# Shaping a nanobody against a YpoC-like protein

The starting design is a 115-residue nanobody that sits against the helices and an adjoining loop of a YpoC-like domain-containing protein from Halolactibacillus. All structures and binding effects described here, however plausible, are computed predictions, not measurements.

Target: MAHREPLFDYFDQQKPEIQALFDARRYKDAIEPMSKAVKHFKHLLYQLNAETDLEKNPESLQLKPINIKERLDYLDANLKQYHAFLQLETLYEEVEKLYAKKAIMDKMV

Starting nanobody: QVQLQESGGGLVQAGGSLRLSCAASGSFSSSYFMTWYRQAPGKQREWVATMLLDGDLQYASSVEGRFTLSRDNAKNTVYLQMNSLKPEDTAVYYCNLLYNGRNYWGQGTQVTVSS

Computed backbone of the complex, before any changes:
Amino acid sequence: MAHREPLFDYFDQQKPEIQALFDARRYKDAIEPMSKAVKHFKHLLYQLNAETDLEKNPESLQLKPINIKERLDYLDANLKQYHAFLQLETLYEEVEKLYAKKAIMDKMV
Amino acid sequence: QVQLQESGGGLVQAGGSLRLSCAASGSFSSSYFMTWYRQAPGKQREWVATMLLDGDLQYASSVEGRFTLSRDNAKNTVYLQMNSLKPEDTAVYYCNLLYNGRNYWGQGTQVTVSS
């Protein structure tokens, strides 16, 4: 049974709301939804690797975006920056491609 | 092999409550993720609630404030407490377990909310 991980759908629903906050220059109001979206991204990344220890260095994960540690550190330090939102969108796309790749690999076994 | 058993569905009046259970059994470690979905006739499967890695709970906006996810680790069972039920909550409810890169699904439990 094929399905999309629900936090990808959740982020799709949250993107317009976050975008609207940045468009309105409501940067402080963006902190909370951005922080939640980053937390959801970390869940998706670690879940992809069947890793339940969130303290594990993300660079040690088998399936990950390039430079993931540095990119996550940037997000955590810059939650009210529009550029961080754009980087977060890119990271969600990269990890979703990895989910699709893993699903194909699992079917071949 | 992992097996999932949903239970607790039924017919209830609008405004009422139900508690769904999803019991996981089989040979597996504690490294698993459980999510509730639902599907109404003629509609796409819809995400309802999931438990995050840090133990935080996330809900679809359509159910937030009305549904509560909880867990009994001793029984490997996850519960979905559904309060203030509406006719639009009528669906077959499925639990999904993601373990070791594989998705396991139960057979579903029917929830019918009458007006």
């Amino acid at each position: 049974m094929a399905h999309r991980e629900p936090l990808f759908d959740y982020f799709d629903q949250q993107k317009p709301e976050i975008q609207a906050l940045f468009d309105a220059r409501r940067y402080k109001d963006a902190i909370e939804p951005m922080s939640k979206a980053v937390k959801h991204f970390k869940h998706l990344l670690y879940q992809l690797n069947a890793e339940t220890d969130l303290e594990k260095n993300p660079e040690s994960l088998q399936l990950k975006p390039i430079n993931i540690k540095e990119r996550l550190d940037y997000l955590d330090a810059n939650l009210k920056q529009y550029h961080a939102f754009l980087q977060l969108e890119t990271l969600y796309e990269e990890v979703e491609k990895l989910y699709a790749k893993k699903a194909i690999m699992d079917k071949m076994v | 092999q992992v097996q999932l058993q949903e239970s607790g569905g039924g017919l209830v009046q609008a405004g009422g409550s139900l508690r769904l259970s999803c019991a996981a059994s089989g040979s597996f470690s504690s490294s698993y993720f459980m999510t509730w979905y639902r599907q109404a006739p003629g509609k796409q499967r819809e995400w309802v609630a999931t438990m995050l890695l840090d133990g935080d709970l996330q809900y679809a906006s359509s159910v937030e404030g009305r549904f509560t996810l909880s867990r009994d680790n001793a029984k490997n069972t996850v519960y979905l407490q559904m309060n203030s039920l509406k006719p639009e909550d009528t669906a077959v409810y499925y639990c999904n377990l993601l373990y070791n890169g594989r998705n396991y699904w139960g057979q579903g439990t029917q929830v019918t909310v009458s007006s």

Residues are numbered sequentially along each chain, not by an antibody scheme. The binder's CDR2 loop supplies the polar contacts: Asp54 and Asp56 form salt bridges with target Lys39, Gln58 hydrogen-bonds to target Tyr10 and His40, and the Leu53 backbone bonds to target His43. Binder Phe33 in CDR1 lies against target His43 and Gln47, Leu98 in CDR3 meets that same glutamine, and the framework covers the target's N-terminal end.

## CDR2 and its neighbours

Is the nanobody predicted to bind worse after D54T+D56Y?

Result: Yes, it binds worse in the model. No reliable pose emerges. Both replacements remove a negative charge paired with target Lys39, and losing the two together may explain the decline.

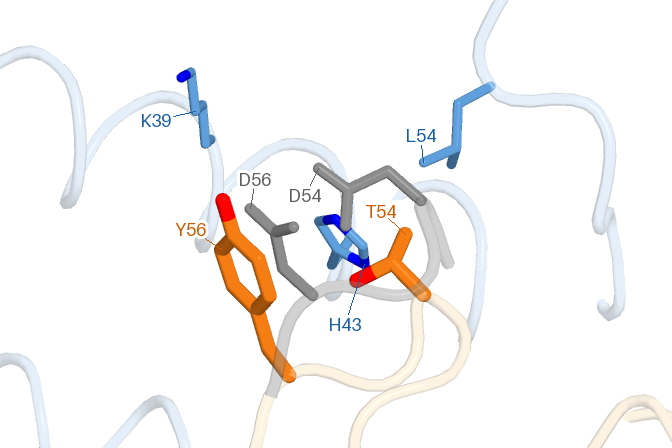
D54T+D56Y near target Lys39, His43 and Leu54, with old side chains gray, new ones orange and target residues blue. Throughout, dashed lines are the polar contacts of just the one model drawn; the text goes by what most predictions agree on, which may be fewer bonds.

True or false: relative to the starting design, L53S+D54N is predicted to favor binding.

Result: True, and by a wide margin. The pose shifts. Binder Leu53 had rested on target His43, Thr52 and Leu54; the small, polar Ser53 instead nestles against Thr52 and hydrogen-bonds to its backbone. Binder Asn54 gives up the Lys39 salt bridge and lies against target Leu54, a greasy neighbour that plausibly prefers a neutral side chain. Neither replacement can take sole credit, and both are carried forward.

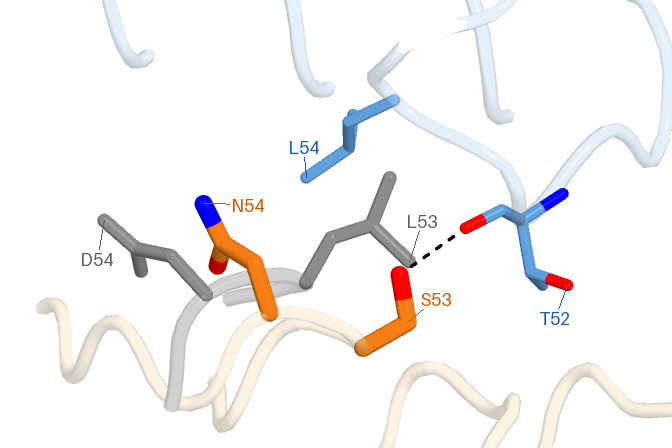
L53S+D54N beside target Thr52 and Leu54, with the old binder laid onto the new pose.

What is the predicted binding verdict on S31P+L98F?

Result: Unfavorable, with much weaker binding expected. The mutant finds no convincing pose. Binder Ser31 had made a backbone hydrogen bond to target Thr52, and proline both stiffens a backbone and removes its hydrogen-bond donor. Phenylalanine may also crowd the place where binder Leu98 meets target Gln47, Ala50 and Thr52.

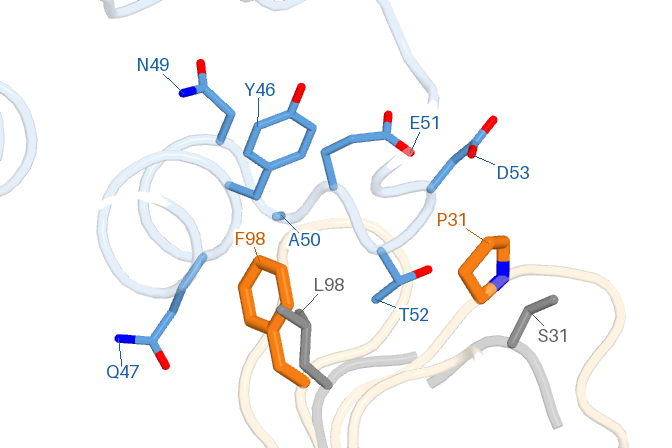
S31P+L98F near target Gln47, Ala50 and Thr52, with the mutant laid onto the earlier pose.

In the model, does Q58S tighten or loosen the complex?

Result: It tightens the modelled complex greatly. In the best design so far, binder Gln58 hydrogen-bonds to target His43. Ser58 bonds to His40 instead, the pose shifts, and the backbone of binder Tyr59 gains a bond to target Lys36. The shorter side chain probably lets this strand settle against the helix. Q58S is kept, and this mutant becomes the best design so far.

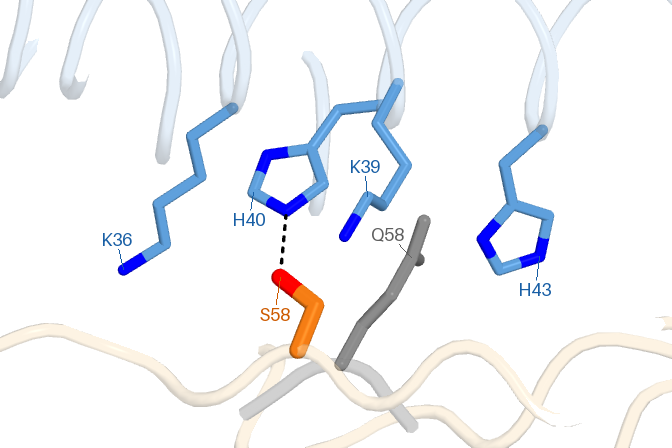
Q58S beside target Lys36, Lys39, His40 and His43.

## The face around target His43 and Thr52

Is predicted binding worse after Y32N+F33S than in the best design so far?

Result: Yes, it is predicted to be far worse. Binder position 32 only grazes target Thr52 before and after. Phe33, however, had lain against target His43, Tyr46, Thr52 and Leu54, whereas Ser33 holds no lasting contact. The pose shifts, and binder Ser31 loses its backbone and side-chain bonds to Thr52, while Thr50 leaves target His43. The missing ring is the likelier cause, though it is not isolated here.

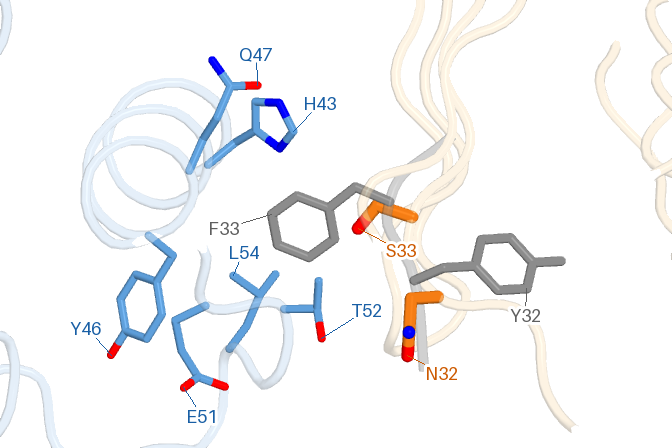
Y32N+F33S near target His43, Tyr46, Thr52 and Leu54.

True or false: S31Y+N54I is expected to favor binding.

Result: False; it is expected to disfavor binding strongly. The model cannot place this mutant with confidence. Tyrosine's hydroxyl lies much farther out than that of binder Ser31, so it may miss target Thr52. Branched isoleucine may also fit poorly where binder Asn54 meets target Leu54.

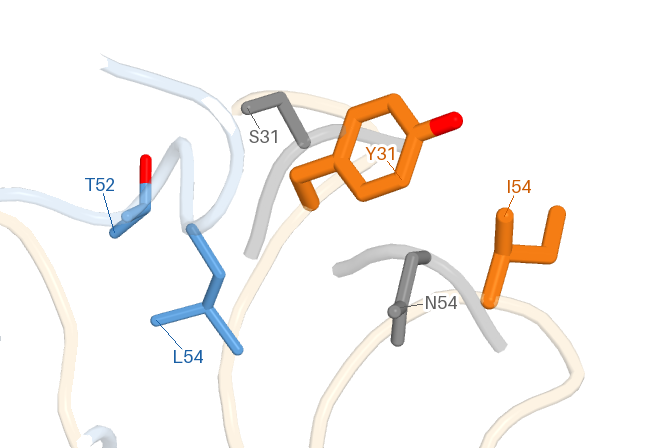
S31Y+N54I beside target Thr52 and Leu54.

What is the computed verdict on F33W+G101W?

Result: Unfavorable, with much weaker predicted binding. Binder Trp33 keeps the phenylalanine's partners, adds target Gln47 and bonds to the Thr52 backbone. Trp101 leans on target Ala50, which glycine only brushed. Yet binder Ser31 loses both bonds to Thr52, and Trp47 leaves target Pro6. The added bulk seems to disturb contacts elsewhere.

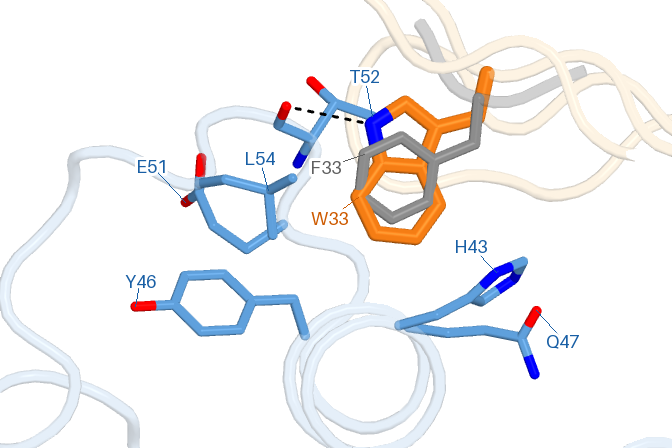
F33W among target His43, Tyr46, Gln47, Thr52 and Leu54.

Does F33Y tighten or loosen the modelled complex?

Result: It loosens the modelled complex greatly. Binder Tyr33 gains a hydrogen bond to the backbone of target Glu51 but loses contact with Tyr46, and binder Trp47 again leaves target Pro6. One added hydroxyl is enough, which suggests this site closely fits a plain phenyl ring.

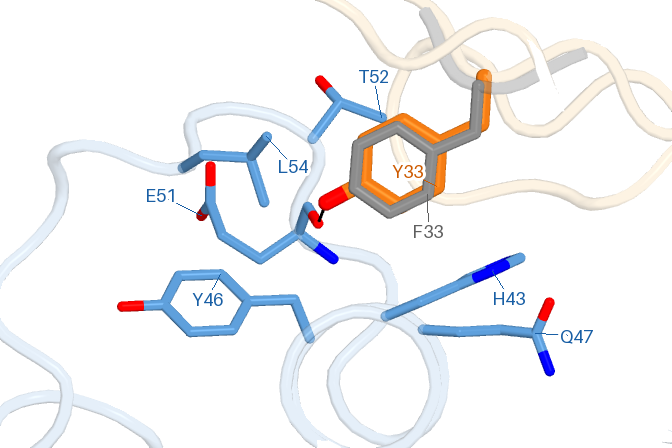
F33Y among target His43, Tyr46, Glu51, Thr52 and Leu54.

Does Y32V+L52N make a worse binder in the model?

Result: Yes, a far worse one is predicted. No dependable pose is found. Binder Tyr32 had hardly any contact, while Leu52 rested on target Lys39, His43 and Leu54. Polar asparagine probably covers that patch poorly, although valine could also reshape CDR1.

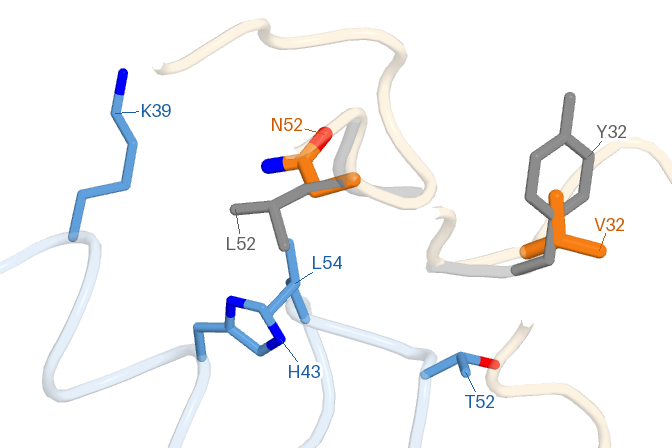
Y32V+L52N near target Lys39, His43, Thr52 and Leu54, with the mutant laid onto the earlier pose.

True or false: the model expects S31D+F33A to favor binding.

Result: False; it expects much weaker binding. The nanobody takes a different pose. Binder Asp31 bonds to target His43 and Gln47 rather than Thr52, and Ala33 only skims His43. With the ring and the serine both gone, little may remain to hold CDR1 in place.

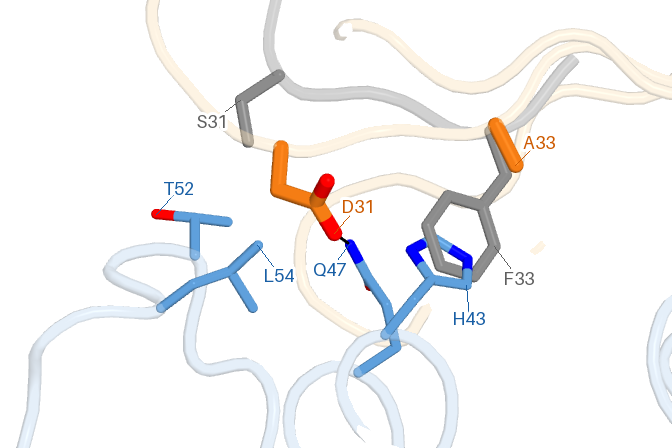
S31D+F33A near target His43, Gln47, Thr52 and Leu54, with the old binder laid onto the new pose.

What is the predicted verdict on F33L?

Result: Unfavorable, with far weaker binding computed. Binder Leu33 meets target Leu7, His43 and Gln47 in a shifted pose, abandoning Tyr46, Thr52 and Leu54. Binder Ser31 loses its bonds to Thr52, and new contacts, including a salt bridge from binder Arg45 to target Asp9, do not compensate. Being hydrophobic is apparently not enough here; the ring's shape seems to matter.

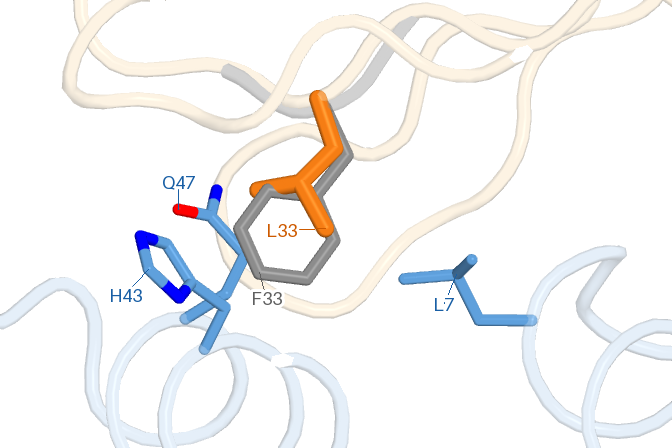
F33L near target Leu7, His43 and Gln47, with the old binder laid onto the new pose.

In the model, does F33Y+T50I tighten or loosen the complex?

Result: It loosens the predicted complex greatly. The pose becomes uncertain. Binder Thr50 had touched target His43, and the larger, greasier isoleucine does not rescue Tyr33. Since F33Y already fares badly alone, the effect of T50I is unclear.

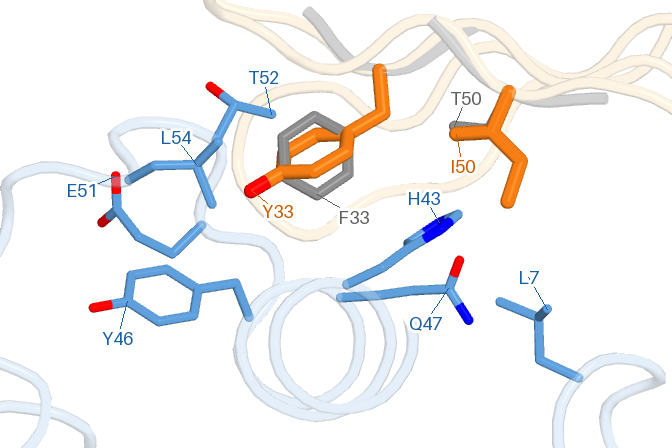
F33Y+T50I near target His43, Tyr46 and Thr52, with the mutant laid onto the earlier pose.

## CDR2 and the surrounding contacts

Is the nanobody expected to bind worse after S53T+N54T?

Result: Yes, far worse in the prediction. Binder Thr53 keeps the bond to the target Thr52 backbone but no longer fits snugly against that residue, and binder Thr54 scarcely reaches target Leu54. Two branched side chains may sit awkwardly in this turn.

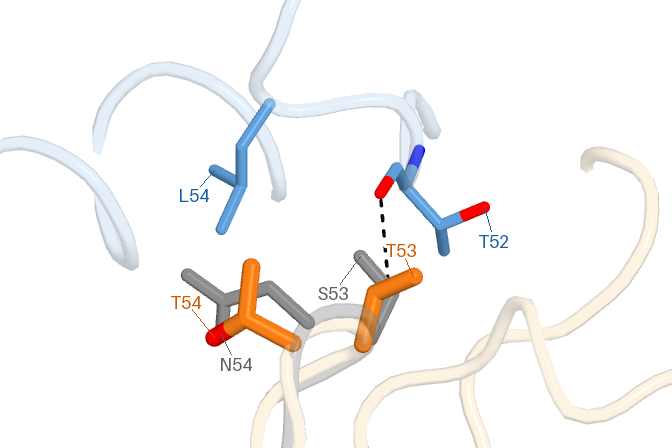
S53T+N54T beside target Thr52 and Leu54.

True or false: L52K+S58Y is predicted to favor binding.

Result: False; it is predicted to disfavor binding sharply. No trustworthy pose results. Lysine brings a positive charge to where binder Leu52 touched target Lys39, and tyrosine adds bulk where binder Ser58 bonded to target His40. Either could be responsible.

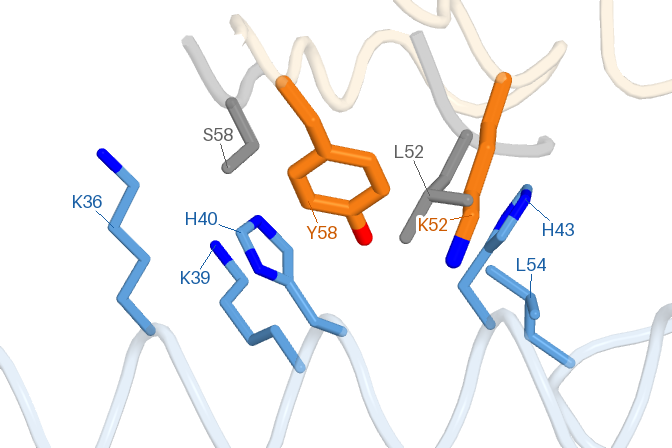
L52K+S58Y near target Lys39, His40, His43 and Leu54.

What is the modelled verdict on F33L+N54V?

Result: Unfavorable, with much weaker binding expected. In a different pose, binder Leu33 touches only target Leu7 and Gln47, while Val54 loses the asparagine's contact with target Leu54. F33L alone also fares badly, so valine's share is unknown.

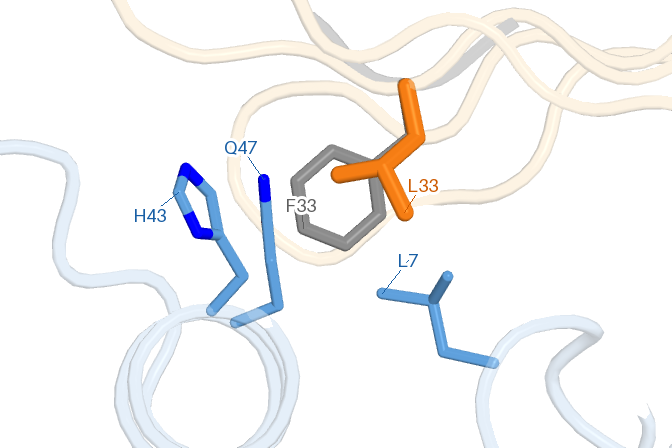
F33L near target Leu7, His43 and Gln47, with the old binder laid onto the new pose.

Does S58D+G101F tighten or loosen the computed complex?

Result: It loosens the computed complex greatly. Binder Asp58 still bonds to target His40 and adds a salt bridge to Lys36. Binder Phe101 reaches target Leu48 and Lys102, and Asp56 pairs with target Lys39. But the pose shifts, and binder Trp47 leaves target Pro6. The new contacts look helpful, so they do not readily explain the decline.

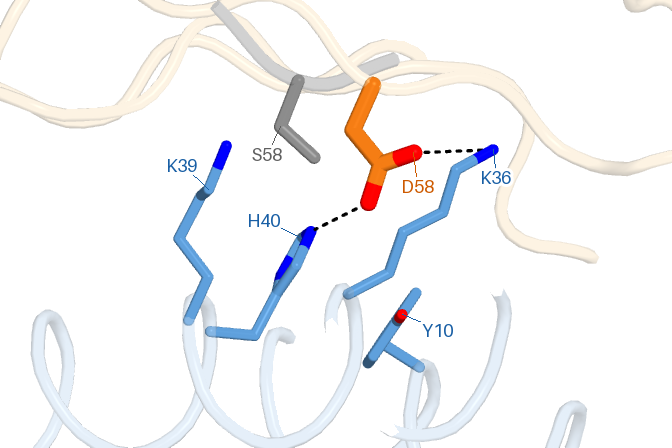
S58D near target Tyr10, Lys36, Lys39 and His40.

Is predicted binding worse after S53N?

Result: Yes, it is predicted to be far worse. Binder Asn53 still bonds to the target Thr52 backbone but loses serine's close fit, and neighbouring Asn54 lets go of target Leu54. As with threonine, keeping the hydrogen bond is not enough, so serine's small size probably matters.

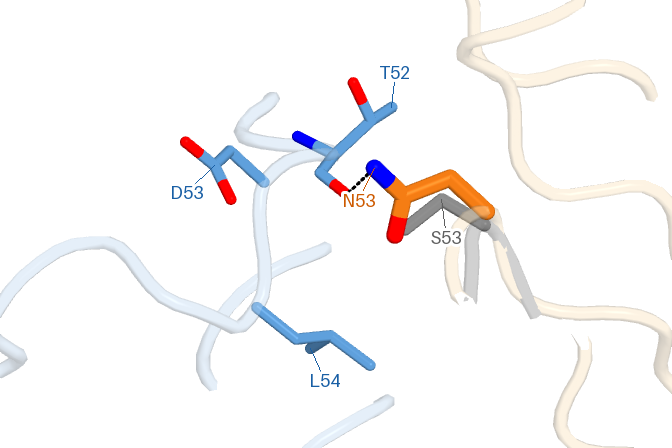
S53N beside target Thr52, Asp53 and Leu54.

True or false: T35Q is expected to favor binding.

Result: False; much weaker binding is expected. Binder Thr35 only brushes target His43, whereas Gln35 presses against it and hydrogen-bonds to both His43 and Gln47. These contacts do not explain the outcome, though burying a long polar side chain may cost more than its bonds repay.

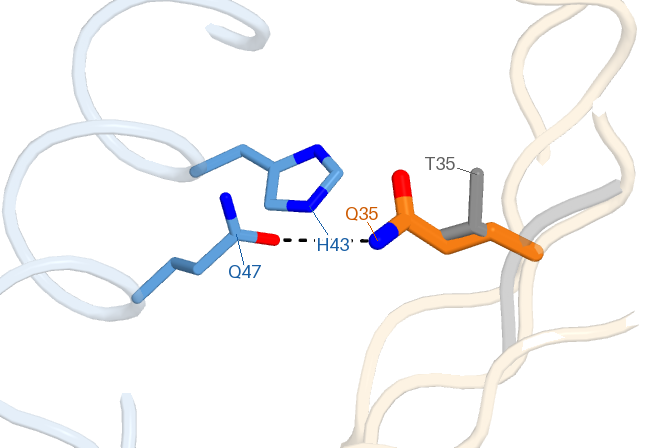
T35Q beside target His43 and Gln47.

## The whole interface

The best design overall carries L53S+D54N+Q58S. It has a confidently modelled interface and is predicted to bind far better than the start.

Final nanobody: QVQLQESGGGLVQAGGSLRLSCAASGSFSSSYFMTWYRQAPGKQREWVATMLSNGDLSYASSVEGRFTLSRDNAKNTVYLQMNSLKPEDTAVYYCNLLYNGRNYWGQGTQVTVSS

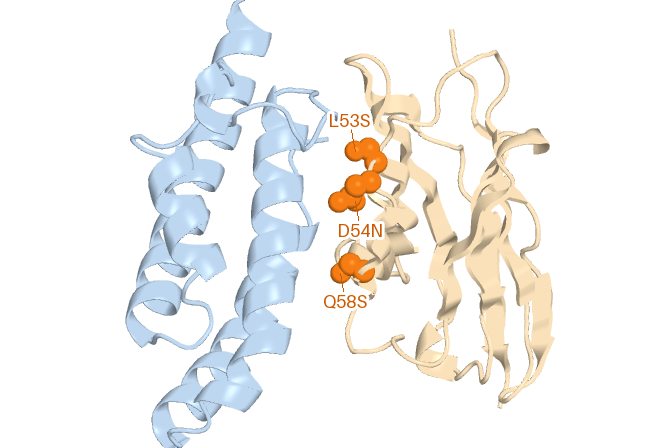
The final complex, with the target pale blue, the binder pale orange and the side chains that differ from the start as orange spheres.

The predictions favor phenylalanine at binder position 33, against target His43, Tyr46, Thr52 and Leu54. They favor small serines at 31 and 53 to hydrogen-bond with target Thr52, and another at 58 for target His40. Neutral Asn54 and hydrophobic Leu52 cover target Leu54, while Leu98 meets target Gln47, Ala50 and Thr52, though these binder positions change only in pairs. Binder Trp47 on target Pro6, and Tyr59 and Glu64 on target Lys36, complete the hold.

The predictions argue against swapping out the binder's Phe33, enlarging Ser53 or putting glutamine at 35, and both mutants with a bulky residue at 101 fare poorly. For this target, they favor a close fit over extra hydrogen bonds or salt bridges that come at the expense of existing contacts.